# Fitting a nanobody to the loops of a DUF4258 protein

A binding site built largely from loops poses a mixed chemical problem. Its apolar side chains offer surface to bury, but they lie among charges and backbone groups that pay a price for losing water. Such a site, on a bacterial DUF4258 domain-containing protein, was the target for a 124-residue nanobody. All structures and binding effects described here were predicted by computation, not measured in a laboratory.

Target sequence: MSPLSESGRPQSPFLSTEYFREIRERADRVRITDRWILLALQRPVAESVQQDGRIKRWVYIPEERRYLRVILLADGITVHNAFFDRRFRP

Starting nanobody: QVQLVESGGGLVQAGGSLTLSCVASGRTSSILLMGWFRQAPGKEREFVAAILLSVDLTNYADSVKGRFTISRDDAKNTVYLQMNSLKPEETAVYYCAAATDGVDSLLDLSAEYWGQGTQVTVSS

The two are predicted to dock like this:
Amino acid sequence: MSPLSESGRPQSPFLSTEYFREIRERADRVRITDRWILLALQRPVAESVQQDGRIKRWVYIPEERRYLRVILLADGITVHNAFFDRRFRP
Amino acid sequence: QVQLVESGGGLVQAGGSLTLSCVASGRTSSILLMGWFRQAPGKEREFVAAILLSVDLTNYADSVKGRFTISRDDAKNTVYLQMNSLKPEETAVYYCAAATDGVDSLLDLSAEYWGQGTQVTVSS
Repeated sequence: MSPLSESGRPQSPFLSTEYFREIRERADRVRITDRWILLALQRPVAESVQQDGRIKRWVYIPEERRYLRVILLADGITVHNAFFDRRFRP
Repeated sequence: QVQLVESGGGLVQAGGSLTLSCVASGRTSSILLMGWFRQAPGKEREFVAAILLSVDLTNYADSVKGRFTISRDDAKNTVYLQMNSLKPEETAVYYCAAATDGVDSLLDLSAEYWGQGTQVTVSS
């Protein structure tokens, strides 16, 4: 276990994979906030299950006028990916 | 460190109910998720239910949906598993588990902290 502020950043309020923690720093992902991810976890507008058991959830982000897709592991809780999905149609 | 102690296991007839409790102590503010797993004799440990403490988001194994309910009492650092309409094949040791931000997945039995387990026996 590591200290909450080891990186100078507060601990996220959800579980995530090491992959997700690494990719969050990409230029196209760094602006996606924990709040938006939590919104996808609590109140998705759509959900579907992938062939590998992972779960896609979508939520509308009014500030960005875009839909955010969040990918969860099959446990339905652990965040593996998050990105804006310009092809999603509700 | 985090310590987890389960209670509430026992013998119950098929169709009956039990409530399991798991009390967390230690550095509990670092816990993001608590859940339950079970292991029947000769089988691998399997996921039963979990709750994400920040928003009370729950998930259940398909085999228990509608019959089991996970809940929590934050003031007591306690998570409960209400098990209704129990079946003989649900006889197992039930383990409480907890995860912090350092784990990758609960499905791969990668939860960071585990209790010692409590036996549930469902007689036919």

Numbering is sequential along each chain, without an antibody scheme, and all mutations belong to the binder. At the outset, its CDR1 and CDR2 loops covered target Pro13, Phe14, Leu15 and Ile77, while CDR3 spanned target Leu15, Arg21 and Asp75. Each variant was compared with the incumbent, the best design up to that point.

## CDR2 and CDR3 along the target's loops

In a word, the prediction for S105Y+L107R was neutral. Binder Tyr105 lay against target Asp75, which serine had only grazed, but Arg107 gave up the leucine's contacts with target Ala74 and Asp75. The gain and loss may have cancelled, and the starting design remained the incumbent.

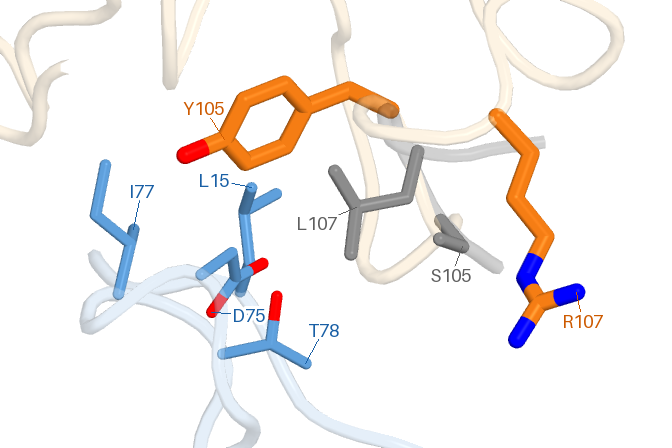
S105Y+L107R near target Asp75 and Ile77, with the old binder laid onto the new pose and, as in all close-ups, old side chains gray, new ones orange and target residues blue. Here and below, any dashes link polar atoms that lie close in one sampled model; the text goes by what most predictions agree on, which may be fewer bonds.

The binder bearing L52Y+L57H was predicted to engage the target far less tightly than the incumbent. Binder Leu52 had rested on target Phe14 and Ile77, with Leu57 at the fringe near target Leu41. The variant could not be placed reliably, so crowding by the larger, more polar tyrosine was only a possible explanation.

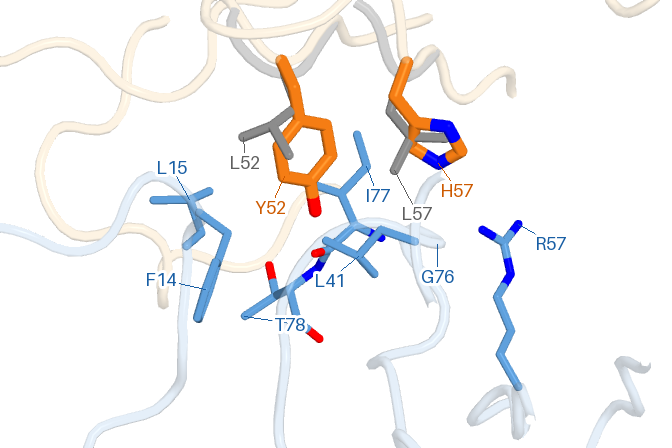
L52Y+L57H laid onto the earlier pose, near target Phe14, Leu41 and Ile77.

Given A99V+D104R, the model expected greatly improved binding, and this variant became the incumbent. Binder Asp104 had formed a salt bridge with target Arg21 and a hydrogen bond to the backbone of target Glu18, but also sat near that glutamate's negative charge. Arg104 kept none of this and merely brushed target Leu15, Ser16 and Thr78, while Val99 lacked the alanine's steady contact with Leu15.

The gains appeared nearby: binder Gly102 made a backbone-to-backbone hydrogen bond with target Ser16, and binder Val103 settled against target Arg21. Relief of repulsion and a repositioned CDR3 may have outweighed the salt bridge, although neither mutation could be credited alone.

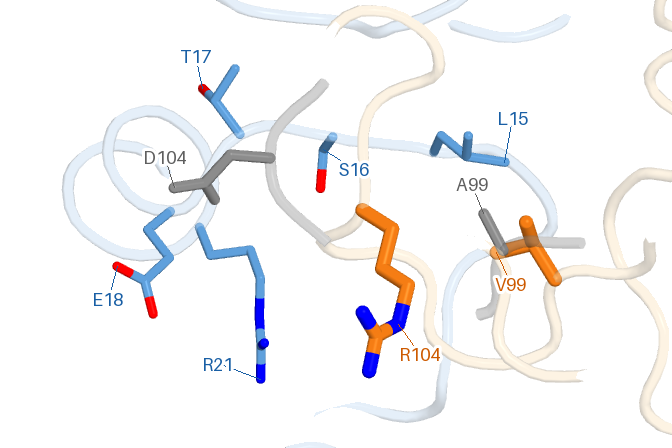
A99V+D104R beside target Leu15, Ser16, Glu18 and Arg21.

Versus the new incumbent, V55T+N59Y was probably a much weaker binder, and it had no dependable pose. Binder Val55 had touched target Leu38 and Gln42, while Asn59 hydrogen-bonded to the backbone of target Asp75 and lay on Ile77. Threonine brought a hydroxyl to a partly apolar contact, and tyrosine replaced a compact amide with a long ring. Either could have been costly.

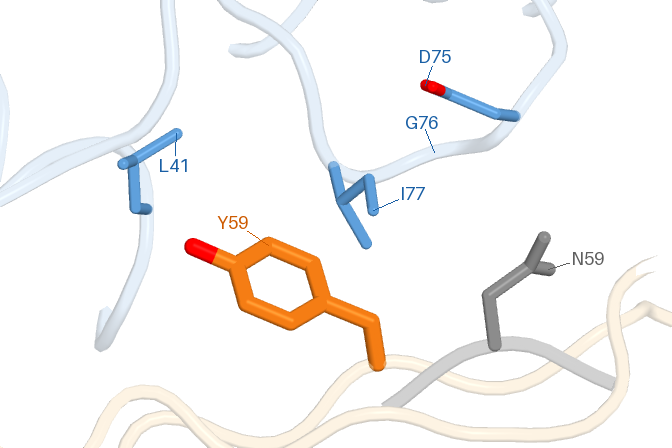
N59Y beside target Asp75, Gly76 and Ile77.

R27L+L106F was a probable impairment. Binder position 27 made no lasting contact with either side chain. Binder Leu106 had packed against target Asp75 and hydrogen-bonded to it through its backbone, whereas Phe106 scarcely reached it. The ring may have displaced this stretch of CDR3, showing how a side-chain change can cost a main-chain bond.

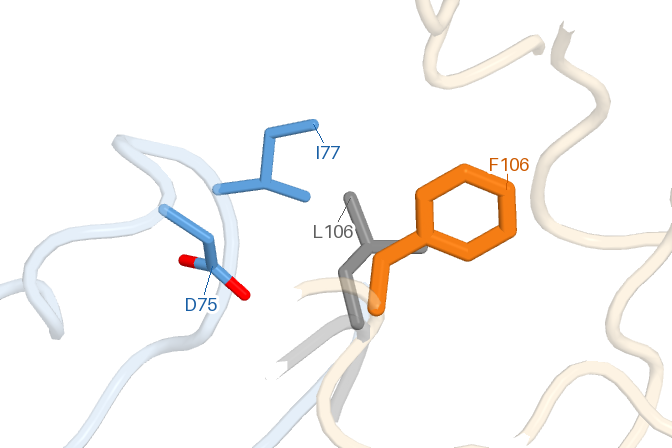
L106F near target Asp75 and Ile77.

## The helical flank and the backbone of target Ser16

Evaluation of V55I+V103G suggested better binding, and both mutations were carried into a new incumbent. Binder Ile55 kept the valine's contacts with target Leu38 and Gln42 and added Leu41, as an extra methylene group might on this largely apolar helical surface. Gly103 surrendered the packing on target Arg21 but may have let CDR3 bend more easily. The added packing was the more visible explanation, though the two effects were not separated.

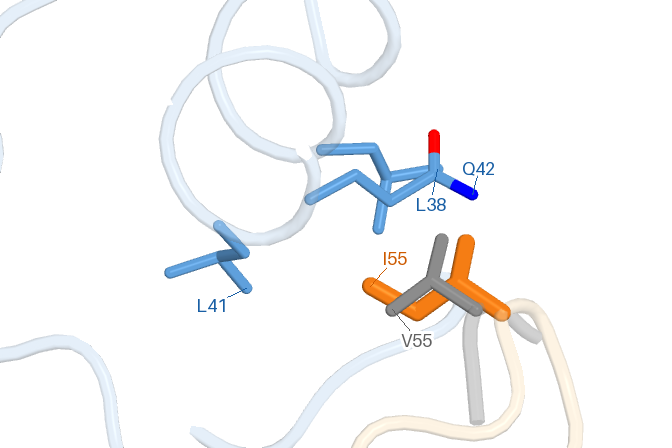
V55I against target Leu38, Leu41 and Gln42.

The predicted verdict on L32A+G102P was much worse, with no credible pose. Binder Leu32 had covered target Pro13 and Leu15, which alanine would struggle to reach. Proline lacks an amide hydrogen and restricts the backbone, so at binder position 102 it may also have disrupted the pairing with target Ser16.

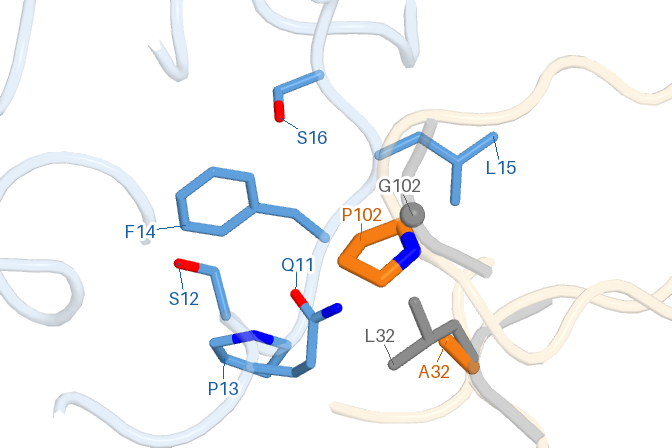
L32A+G102P laid onto the earlier pose, along target Pro13, Leu15 and Ser16.

## Toward the target's amino terminus

The nanobody carrying S54T+D101F was expected to hold the target less tightly than the incumbent. Binder Thr54 preserved the serine's packing on target Pro13 and its hydrogen bond to that residue's backbone. Binder Phe101 reached target Pro3, Gln11 and Ser12, where aspartate had made no steady contact. Despite further gains at target Phe14 and Arg21, binder Gly102 lost its bond to target Ser16, and binder Leu33 left target Leu15.

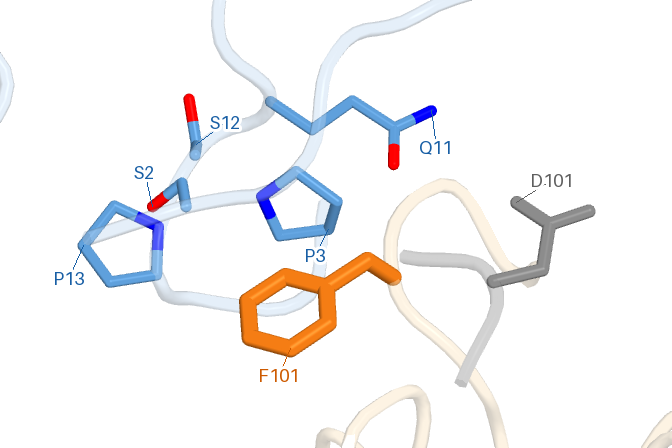
D101F near target Pro3, Gln11 and Ser12.

With D108V+E112D, the model expected essentially unaltered binding, and the incumbent stayed. Neither CDR3 position held a steady contact before or after, which plausibly explained why removing one charge and shortening another acidic side chain mattered little.

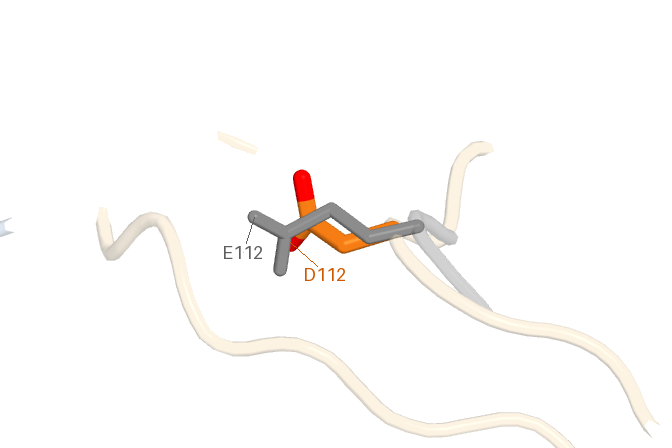
E112D, with no target residue close enough to be drawn.

Against the incumbent, L32I+D101F was probably the weaker binder. Binder Ile32 retained target Pro13 and Leu15 and added Phe14, while Phe101 spread over target Ser2, Pro3 and Gln11 through Pro13. Binder Ser105 also gained a hydrogen bond to target Asp75. Yet the Gly102 bond to target Ser16 disappeared again.

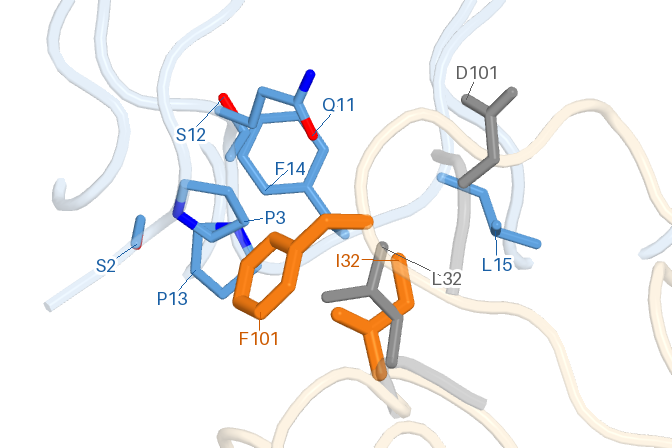
L32I+D101F beside target Pro3, Ser12, Pro13, Phe14 and Leu15.

D101F+E112D registered as a likely impairment. Binder Asp112 stayed clear of the target and had already been tolerated in a neutral pair, which pointed to Phe101. The ring again met target Pro3, Gln11 and Ser12, and the bond to target Ser16 again vanished. All three D101F variants thus suggested that reaching this outlying surface pulled CDR3 from a more valuable backbone pairing.

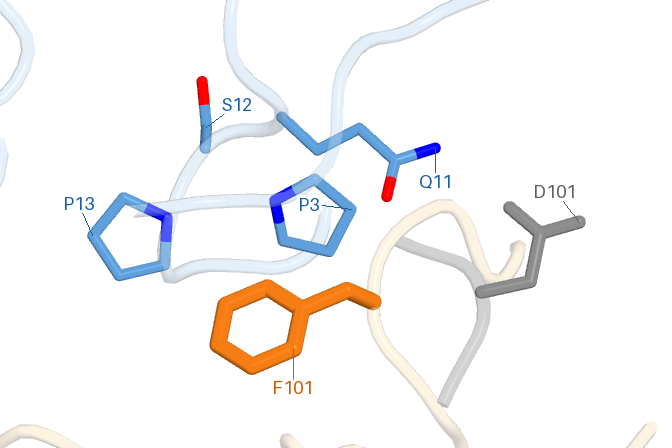
D101F near target Pro3, Gln11 and Ser12, with the old binder laid onto the new pose.

## The apolar surface from target Leu15 to Leu41

Modelling L32S+L106P suggested far poorer binding and yielded no trustworthy pose. Serine put a small polar group where binder Leu32 had covered target Pro13 and Leu15. Binder Leu106 by then only skimmed target Asp75 and Ile77, but proline there could have distorted CDR3.

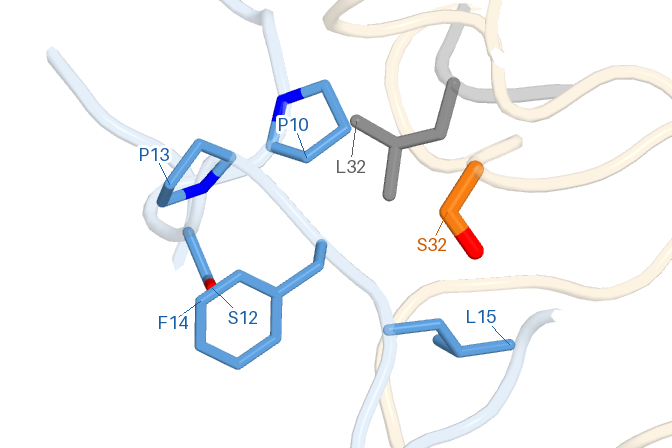
L32S beside target Pro13, Phe14 and Leu15.

Summed up briefly, the forecast for L33Q+R104S was far worse. Binder Gln33 still touched target Leu15 but lost the leucine's contact with Ile77. Binder Asn59 also left that isoleucine, although Leu52 moved onto it. An amide probably suited this apolar patch poorly. Ser104 grazed target Leu15 just as arginine had, so any cost there did not show in the contacts.

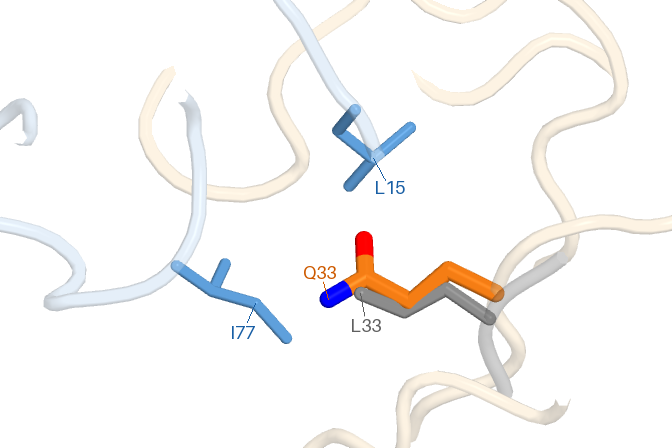
L33Q beside target Leu15 and Ile77.

The binder with L32W+L57K was predicted to engage the target far more weakly, and its placement was uncertain. Tryptophan may have been too bulky for binder Leu32's seat on target Pro13 and Leu15. Binder Leu57 had come to pack on target Leu41 and Ile77, so lysine would bring charge to an apolar patch near the target's own Arg57.

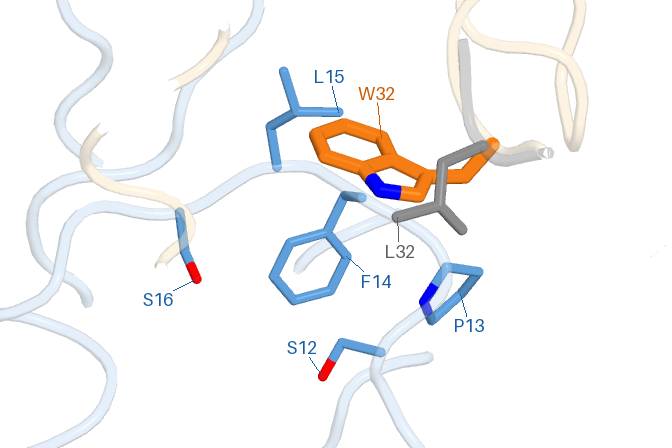
L32W laid onto the earlier pose, near target Pro13, Phe14 and Leu15.

Given L57Y+G103L, the model anticipated diminished binding. Binder Tyr57 kept target Leu41 and Ile77 and added hydrogen bonds to target Arg57 and the Gly76 backbone. Binder Leu103 packed on target Glu18 and Arg21, where glycine had made little contact, and CDR3 gained contacts at target Ala74 and Asp75. These additions did not explain the decline, though desolvation or lost glycine flexibility might have contributed.

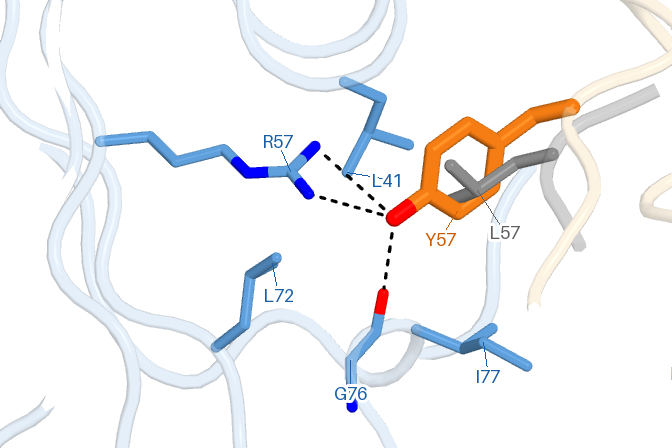
L57Y among target Leu41, Arg57, Gly76 and Ile77.

Relative to the incumbent, L57F+R104L was probably much the weaker binder. Binder Phe57 retained target Leu41 and Ile77, Leu104 lightly touched target Leu15 and Thr78, and Ser105 gained a hydrogen bond to target Asp75. The contacts again offered no explanation. As with R104S, however, a large predicted loss accompanied removal of the arginine, hinting at a role in electrostatics or loop shape.

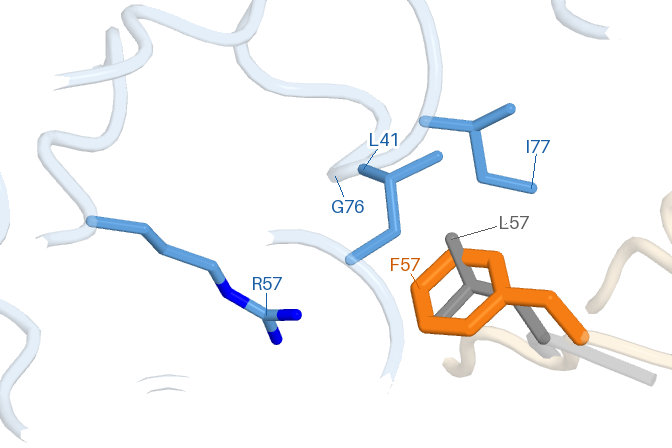
L57F beside target Leu41, Arg57 and Ile77.

## Around target Pro13 and Phe14

L52A+R104N amounted to a probable severe impairment, with no reliable pose. Alanine would remove most of the surface that binder Leu52 laid on target Phe14. The accompanying loss of binder Arg104, despite its faint contact with target Leu15, left the blame unresolved.

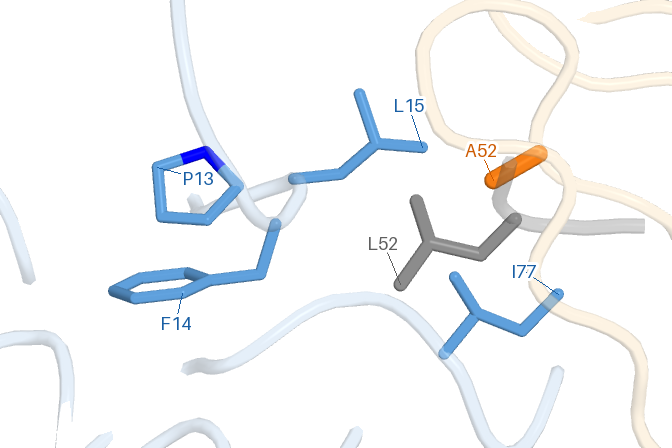
L52A near target Phe14 and Ile77.

Assessment of L52W+L107K suggested much poorer binding, again without a convincing pose. Binder Leu107 had packed on target Asp75, but arginine there had been tolerated in an earlier pair, making tryptophan the likelier cause. Together with the tyrosine and alanine variants, this implied that the space beside target Phe14 suited a leucine-sized group.

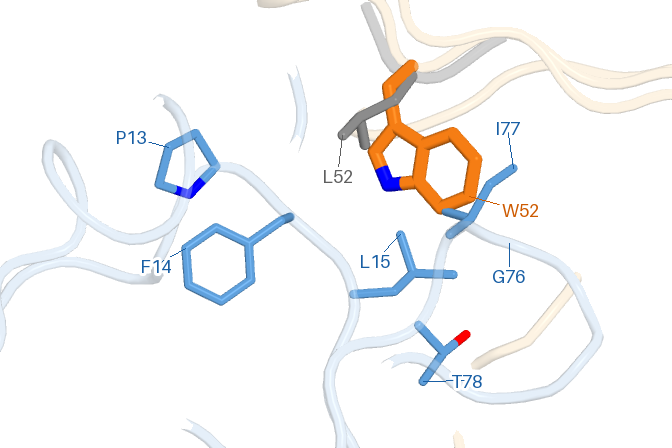
L52W laid onto the earlier pose, near target Phe14, Leu15 and Ile77.

In short, S54D+G102P was predicted to be far worse, and it could not be positioned with confidence. Binder Ser54 had hydrogen-bonded to the backbone of target Pro13, presumably through its hydroxyl, a donor that aspartate lacks. Proline at binder position 102 once more threatened the pairing with target Ser16, so two backbone-directed bonds were at risk together.

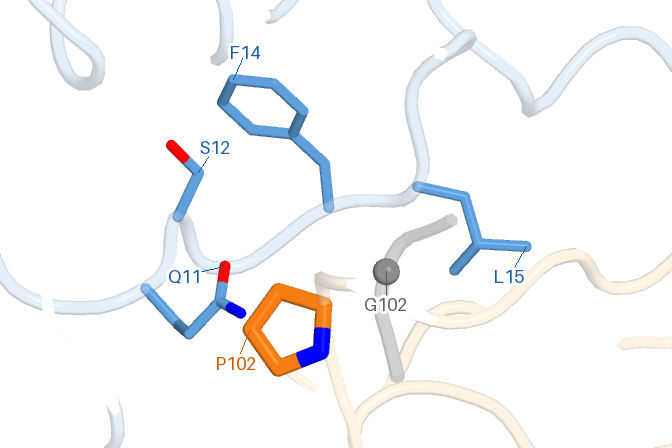
G102P laid onto the earlier pose, near target Gln11, Phe14 and Leu15.

## The assembled interface

The best design carried V55I+A99V+V103G+D104R and was predicted to bind far better than the starting nanobody. Its modelled interface was moderately confident, and in it binder Val99 did pack on target Leu15.

Final nanobody: QVQLVESGGGLVQAGGSLTLSCVASGRTSSILLMGWFRQAPGKEREFVAAILLSIDLTNYADSVKGRFTISRDDAKNTVYLQMNSLKPEETAVYYCAAVTDGGRSLLDLSAEYWGQGTQVTVSS

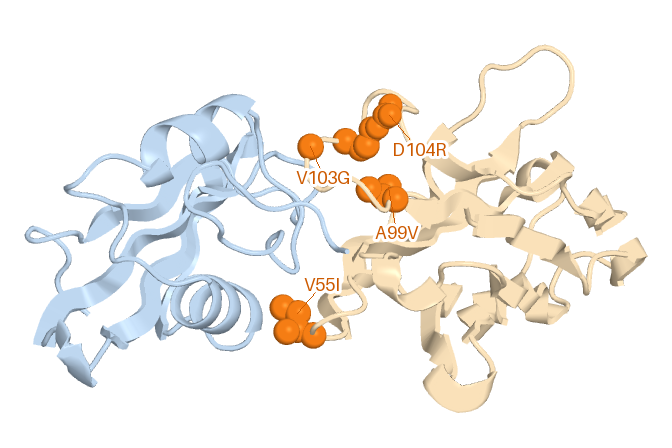
The whole final complex, with the target pale blue, the binder pale orange and side chains that differ from the start as orange spheres.

## What this target asked of a binder

The predictions favored medium-sized aliphatic side chains over the apolar surface: binder Leu32, Leu33 and Val99 around target Leu15, Leu52 on target Phe14, and Ile55 and Leu57 on the patch formed by target Leu38, Leu41 and Ile77. They also favored small partners for the target's backbone, with binder Ser54 bonded to target Pro13, Asn59 to target Asp75 and Gly102 to target Ser16. Gly103 and Arg104 belonged to the preferred CDR3 despite touching little.

Because mutations came in pairs, individual preferences remained inferences. The predictions argued against much smaller or larger residues at binder positions 32 and 52, polar or charged replacements at 33 and 57, rings at 57, 59 and 101, proline at 102 or 106, and removal of Arg104. Above all, they favored preserving the apolar fit and the backbone bonds over collecting extra contacts at the rim.